Antibody variants against ribonuclease VapC

The target is the bacterial ribonuclease VapC: MYLLDTDILIDIQRGHAPAIAWFASLPELPSVPGFVVMELIQDAQNKQKLRHTLKLVAPLTTIWPTEADLNRALSDFTAYHLSDSLGLLDALIGACAVGRGATLCTFNVKHYRVIPGLVMAQPYTR

The starting antibody Fv, with VH and VL each numbered sequentially: VH: EVQLVESGGGLVQPGGSLRLSCAASGFKFSQFSMNWVRQAPGKGLEWVSWINPDGSETYYADSVKGRFTISRDNAKNSLSLQMNSLRDEDTAVYYCARQVSFGDYHLMMVWGQGTTVTVSS VL: DIQMTQSPSSVSASVGDRVTITCRASQGISDNLAWYQQKPGKAPKFLIYAANVKQSGVPSRFSGSGSGTDFTLTISSLQPEDFATYYCLQDYSFPFTFGGGTKVEIK

In silico complex, binder last:
Amino acid sequence: MYLLDTDILIDIQRGHAPAIAWFASLPELPSVPGFVVMELIQDAQNKQKLRHTLKLVAPLTTIWPTEADLNRALSDFTAYHLSDSLGLLDALIGACAVGRGATLCTFNVKHYRVIPGLVMAQPYTR
Amino acid sequence: EVQLVESGGGLVQPGGSLRLSCAASGFKFSQFSMNWVRQAPGKGLEWVSWINPDGSETYYADSVKGRFTISRDNAKNSLSLQMNSLRDEDTAVYYCARQVSFGDYHLMMVWGQGTTVTVSS
Amino acid sequence: DIQMTQSPSSVSASVGDRVTITCRASQGISDNLAWYQQKPGKAPKFLIYAANVKQSGVPSRFSGSGSGTDFTLTISSLQPEDFATYYCLQDYSFPFTFGGGTKVEIK
Repeated sequence: MYLLDTDILIDIQRGHAPAIAWFASLPELPSVPGFVVMELIQDAQNKQKLRHTLKLVAPLTTIWPTEADLNRALSDFTAYHLSDSLGLLDALIGACAVGRGATLCTFNVKHYRVIPGLVMAQPYTR
Repeated sequence: EVQLVESGGGLVQPGGSLRLSCAASGFKFSQFSMNWVRQAPGKGLEWVSWINPDGSETYYADSVKGRFTISRDNAKNSLSLQMNSLRDEDTAVYYCARQVSFGDYHLMMVWGQGTTVTVSS
Repeated sequence: DIQMTQSPSSVSASVGDRVTITCRASQGISDNLAWYQQKPGKAPKFLIYAANVKQSGVPSRFSGSGSGTDFTLTISSLQPEDFATYYCLQDYSFPFTFGGGTKVEIK
């Protein structure tokens, strides 16, 4: 099961050919954390970009963390925020992937690597 | 391996009916829109019909509206095309194709090998 | 409906030739234009979408360009395996429509 981080979806939106080729080759659609969808919406500067974002994610399953996932996110954030600059959204996204046993597709490896049990992939060359 | 296999083609008289099937394997069929595309002998490709992942929305080429019905059975990984009131100009090889969509783009990347329909008196 | 006019209908060419195929839409379709290759007795093979984005495994000699109404597919140095019929497809709006095809034949 693949779970997409924000940077993967931005690459697809911008027409990055390796990202699109990878996405189009999948036998199963990946999922997306709700926090990633919200981050994309936050970055949309006008109604046209918002519509484009919503069309991109519409066929994807949106994943939300369970209470157990959120408690783990809190623990990870407490442990690594000061020492490793772990961001709030990165902690939440990472915990969602760990809780689902999913592989998080991301190029933001340095921020995620502190999260215990997180499996990551870089599915194409940037 | 993603595969599509069409069946149900054959010889039929004008005004007759025929039902085509497309068996899907190697992917989560219920997640993808599907298309029928046809090609008359010695002619180009013609898009025929489309159906969304849950079967709630369909579109048809003007040449087949009211006569053809696209449907899907996601439990059986099967796409169907019910063809009624067949005409000589419906003679073609019929392909099913899996669509991958992202943003405004709709890509028919995986095709079956086709099944032949001949409408002849 | 959006009509796609493809030209030429056929071209005779030699290995190593540059081949250019054009496709014109009856109205603006942004970059919603795909290219397909078909060999006799085979299903079409997807090559290019969004006018110029190549599918994985498509040789570098293939390129697409254009936006709006006028689009081209170019094969920079024709190879023996490129002798086929090429179709454009608009995916801008239903009904999706193919061009009439361009048959590339050995001279």

All structures and binding effects described here are computed predictions, not experimental measurements.

The first candidate changes VH Phe102 to Ile in CDR-H3, and on this prediction the edit would make binding stronger. Phe rests against the target's helical residues Ile20 and Phe23. Ile keeps the contact with Phe23 and meets target Ile12 in place of Ile20, while nearby VH Asp104 gains a salt bridge to target Arg51. A compact, branched side chain may fit this hydrophobic patch more comfortably than a ring. This candidate becomes the reference, the design on which further edits are made and judged.

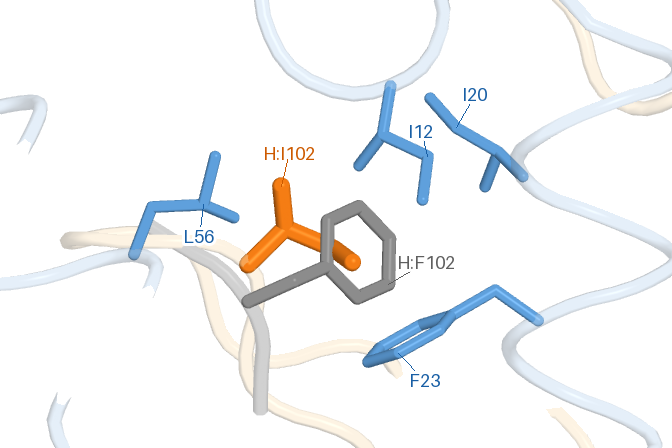
VH Phe102 to Ile, with the old side chain in gray, the new one in orange, and target Ile12, Ile20, Phe23 and Leu56 in blue. Dashes in these pictures mark polar contacts in a single prediction; only those that persist from model to model count as bonds in the text.

For VL Ser56 to Thr in CDR-L2, the model expects binding to hold. Ser only grazes target Ala17, Pro18 and Ala21, whereas Thr forms a hydrogen bond to the backbone of Ala17. Such a bond may do little more than replace one to water. The reference keeps Ser.

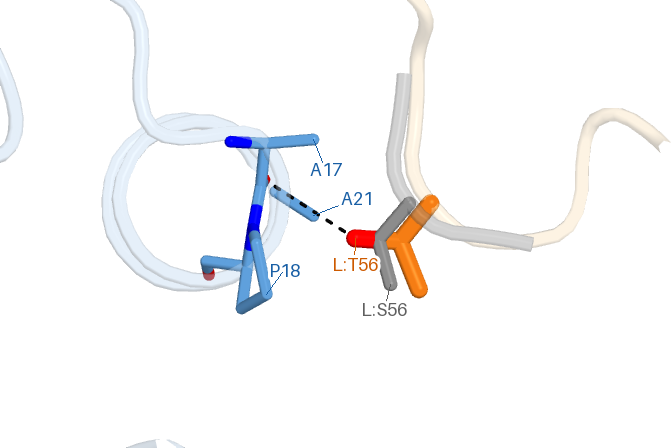
VL Ser56 to Thr beside target Ala17, Pro18 and Ala21.

Next comes VH Gln31 to Ser in CDR-H1, which hurts predicted binding badly. Gln lies against Leu29, in a target loop, and hydrogen bonds to its backbone. With Ser, the model cannot place the antibody reliably, so there are no new contacts to read. Ser is plausibly too short to do either job, and Gln stays.

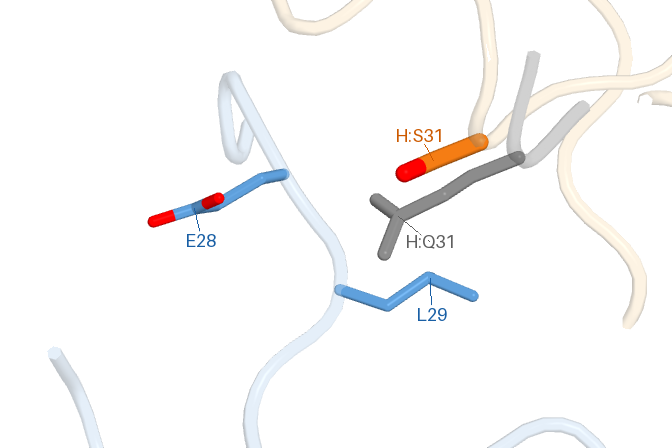
VH Gln31 to Ser, shown with target Glu28 and Leu29.

Consider VH Gln31 to Arg. Relative to the reference, predicted affinity is sharply lowered. The hydrogen bond and packing at target Leu29 give way to an uncertain binding arrangement. Arg is long and can donate hydrogen bonds, so reach alone seems insufficient, and its bulkier, charged tip may be a poor substitute for an amide. The edit is dropped.

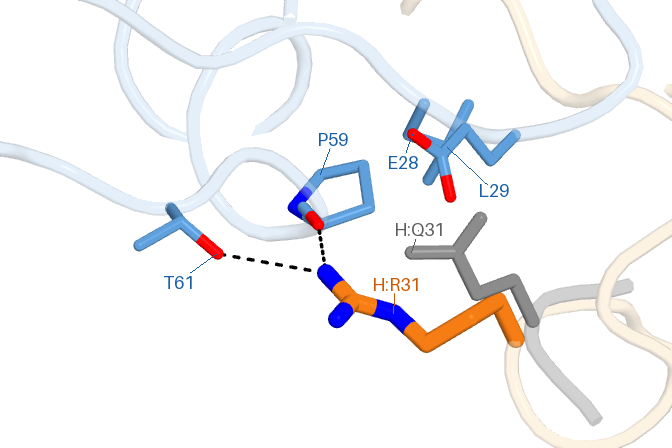
VH Gln31 to Arg, shown with target Glu28, Leu29, Pro59 and Thr61.

Here's my read of the prediction for VH Gly103 to Tyr in CDR-H3: probably a loss in affinity. Gly makes only faint contact with Lys55 and Leu56 on a target helix. Tyr presses against target Gln13, His52 and Leu56, but VH Asp104 loses its salt bridge to target Arg51. Accommodating the large ring may cost the loop more than the added packing returns. Gly remains.

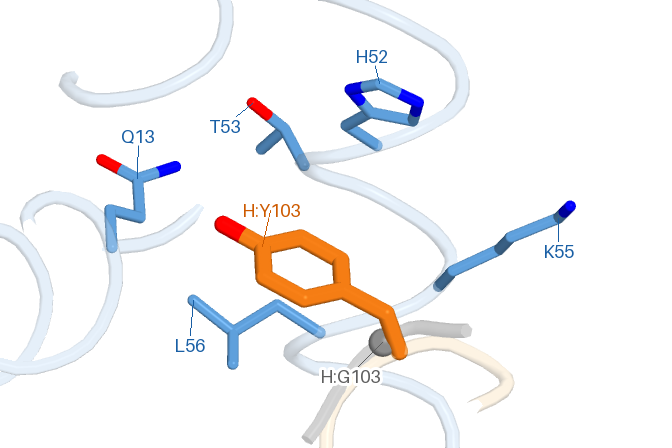
VH Gly103 to Tyr near target Gln13, His52, Lys55 and Leu56.

Changing VH Gln31 to Tyr would, on this prediction, make binding much weaker. Where Gln holds target Leu29, Tyr leaves the model without a trustworthy complex. A rigid ring probably cannot put its hydrogen bonding group where the flexible Gln puts its amide. The reference is unchanged.

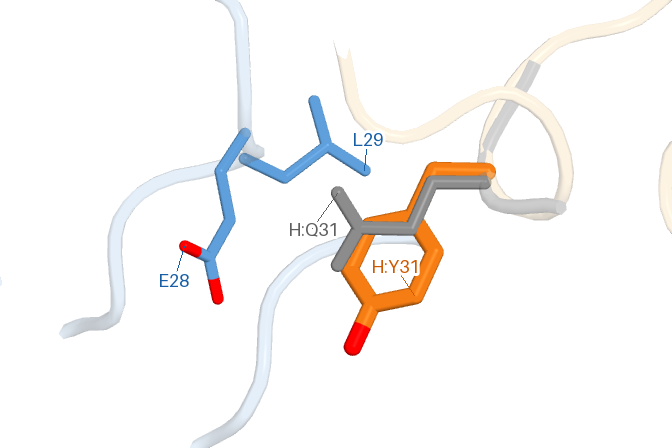
VH Gln31 to Tyr, overlaid on the reference pose, with target Glu28 and Leu29.

For VL Ser56 to Tyr, the model expects binding to stay about level. The ring settles against target Ala17, Pro18 and Ala21, which Ser hardly reaches. The contacts do not explain why this extra packing brings no benefit, but together with Thr, it suggests a tolerant position. Ser is retained.

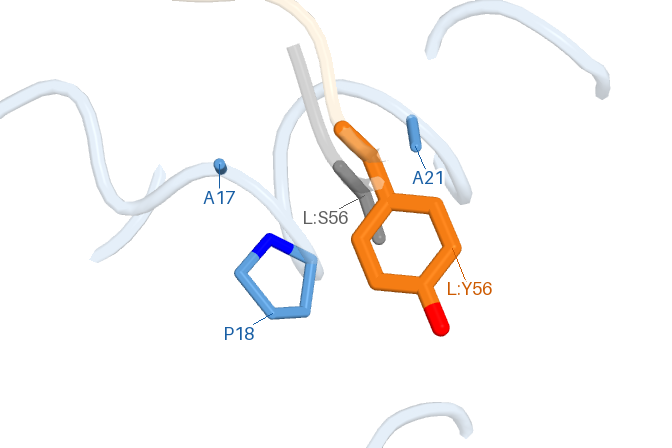
VL Ser56 to Tyr alongside target Ala17, Pro18 and Ala21.

The next candidate carries VH Gly103 to Leu, which neither helps nor hurts computed binding. Leu adds packing against target His52 and Leu56, and VL Val53 shifts from target Gly15 to Ala17. Meanwhile, VH Arg98 loses its hydrogen bond to the backbone of target Leu26, and VH Asp104 loses its salt bridge to target Arg51. Gains and losses may cancel. Since that bridge breaks here too, its loss alone is unlikely to explain the result for Tyr at this position. The reference keeps Gly.

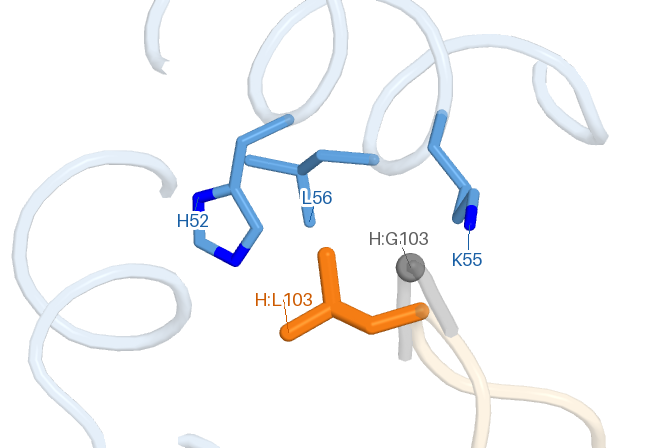
VH Gly103 to Leu beside target His52, Lys55 and Leu56.

Consider VH Ile102 to Tyr. Against the reference, modelled affinity is greatly lowered. Ile nestles against target Ile12 and Phe23, while the Tyr candidate has no dependable placement. Tyr restores a ring like that of the less favored Phe and adds a hydroxyl, which may be costly to bury among hydrophobic residues. Ile stays.

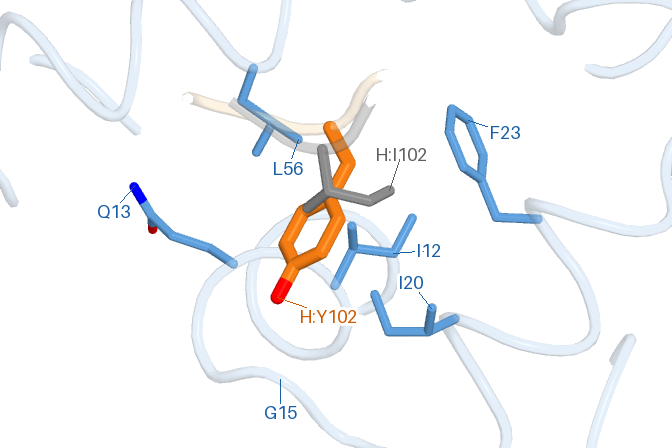
VH Ile102 to Tyr, with target residues including Ile12, Ile20, Phe23 and Leu56.

My read on VH Gly103 to Glu: probably no real difference in predicted affinity. Like Leu, Glu leans on target His52 and Leu56, filling space that Gly leaves open. It forms no salt bridge in the model, although target Lys55 is close by. Extra contact with this helix again seems to buy little, and the edit is not kept.

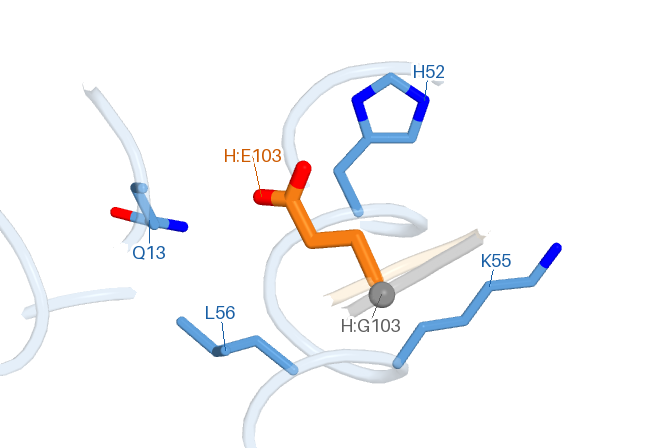
VH Gly103 to Glu near target Gln13, His52, Lys55 and Leu56.

Changing VL Val53 to Arg in CDR-L2 would make binding stronger, according to the model. Both side chains sit against Gly15 in a target loop, so the contacts do not explain the gain. The longer Arg may cover that exposed backbone better, or its charge may suit the surroundings, though no new hydrogen bond or salt bridge appears. This candidate becomes the reference.

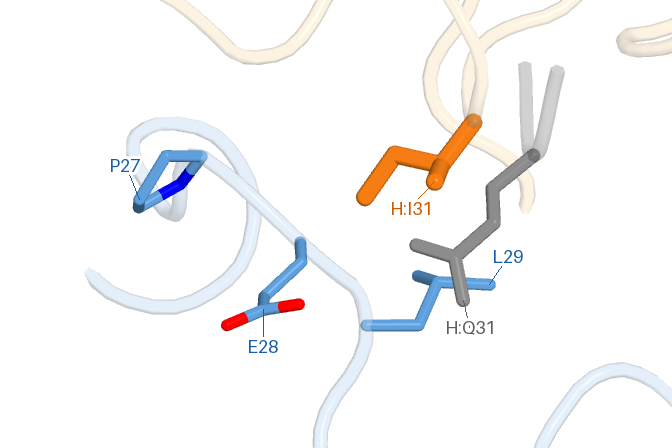
VH Gln31 to Ile, shown with target Pro27, Glu28 and Leu29.



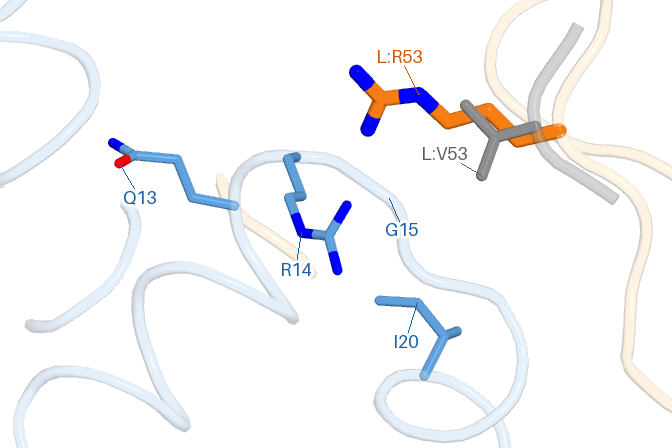
VL Val53 to Arg beside target Gln13, Arg14, Gly15 and Ile20.

For VH Gln31 to Ile, evaluated just before the VL Arg53 candidate against the preceding reference, the model expects binding to fall steeply. No reliable complex emerges. The Ile side chain cannot make Gln's hydrogen bond to target Leu29, and hydrophobic bulk is apparently no replacement. That edit is not carried forward.

With VL Arg53 in the reference, the next edit is VL Arg53 to Gln, which hurts predicted binding. Arg lies against target Gly15, whereas Gln only brushes it. A long polar side chain is evidently not enough, and Arg's extra reach or its charge may matter. Arg stays.

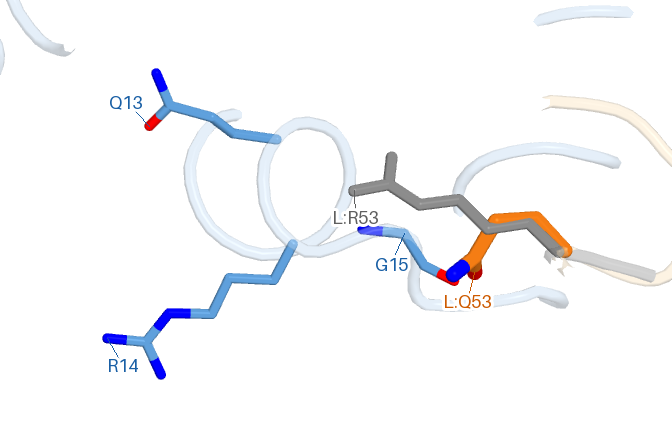
VL Arg53 to Gln beside target Gln13, Arg14 and Gly15.

Consider VL Gln55 to Met in CDR-L2. Relative to the reference, expected affinity is raised. Gln skims target Ile20 and Ala21, while Met makes firm contact with Ile20. Elsewhere, VH Phe32 gains contact with target Pro27. A flexible, nonpolar side chain is probably a better partner for Ile20 than an amide is. The edit is kept.

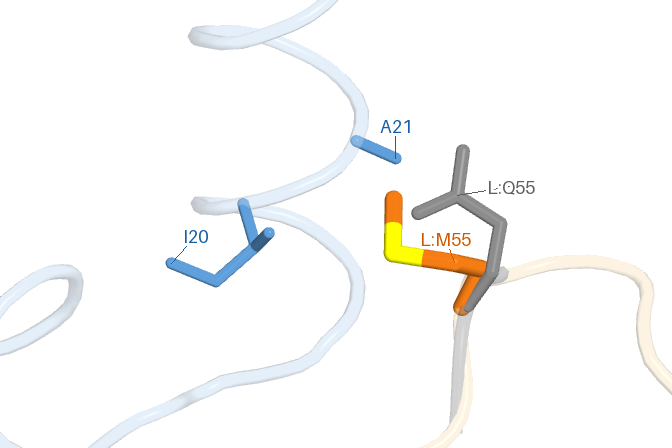
VL Gln55 to Met beside target Ile20 and Ala21.

The best design overall combines VH Phe102 to Ile, VL Val53 to Arg and VL Gln55 to Met. It is predicted to bind far better than the starting antibody, and its interface is modelled with confidence.

Its sequence is: VH: EVQLVESGGGLVQPGGSLRLSCAASGFKFSQFSMNWVRQAPGKGLEWVSWINPDGSETYYADSVKGRFTISRDNAKNSLSLQMNSLRDEDTAVYYCARQVSIGDYHLMMVWGQGTTVTVSS VL: DIQMTQSPSSVSASVGDRVTITCRASQGISDNLAWYQQKPGKAPKFLIYAANRKMSGVPSRFSGSGSGTDFTLTISSLQPEDFATYYCLQDYSFPFTFGGGTKVEIK

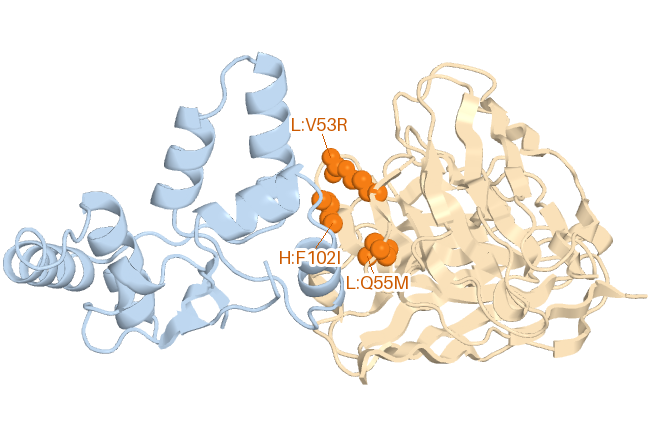
The whole final complex, with the target in pale blue, the antibody in pale orange, and side chains that differ from the start as orange spheres.

Against this target, the predictions favor well-fitted hydrophobic side chains along the helix bearing Ile20, Phe23 and Ala24. VH Ile102, which meets target Ile20 and Phe23 in the final model, is preferred over Phe and especially Tyr. VL Met55 joins VL Tyr49 on target Ile20, while VH Val100 and VH Met109 cover target Ala24. Beside target Gly15, VL position 53 favors Arg over Val or Gln.

Along the target's following loop, the predictions strongly favor keeping the amide of VH Gln31 at target Leu29, since Ser, Arg, Tyr and Ile all fare far worse. Other contacts look worth preserving, although they were never edited directly: VH Phe27 and VH Phe32 on target Pro27, VH Lys28 paired with target Glu28, VH Arg98 bonded to the target backbone at Ala24 and Leu26, and VH Asp104 paired with target Arg51 and Lys55.

The predictions do not reward contact for its own sake. Ser is sufficient at VL position 56, and Gly is sufficient at VH position 103, where Tyr is best avoided.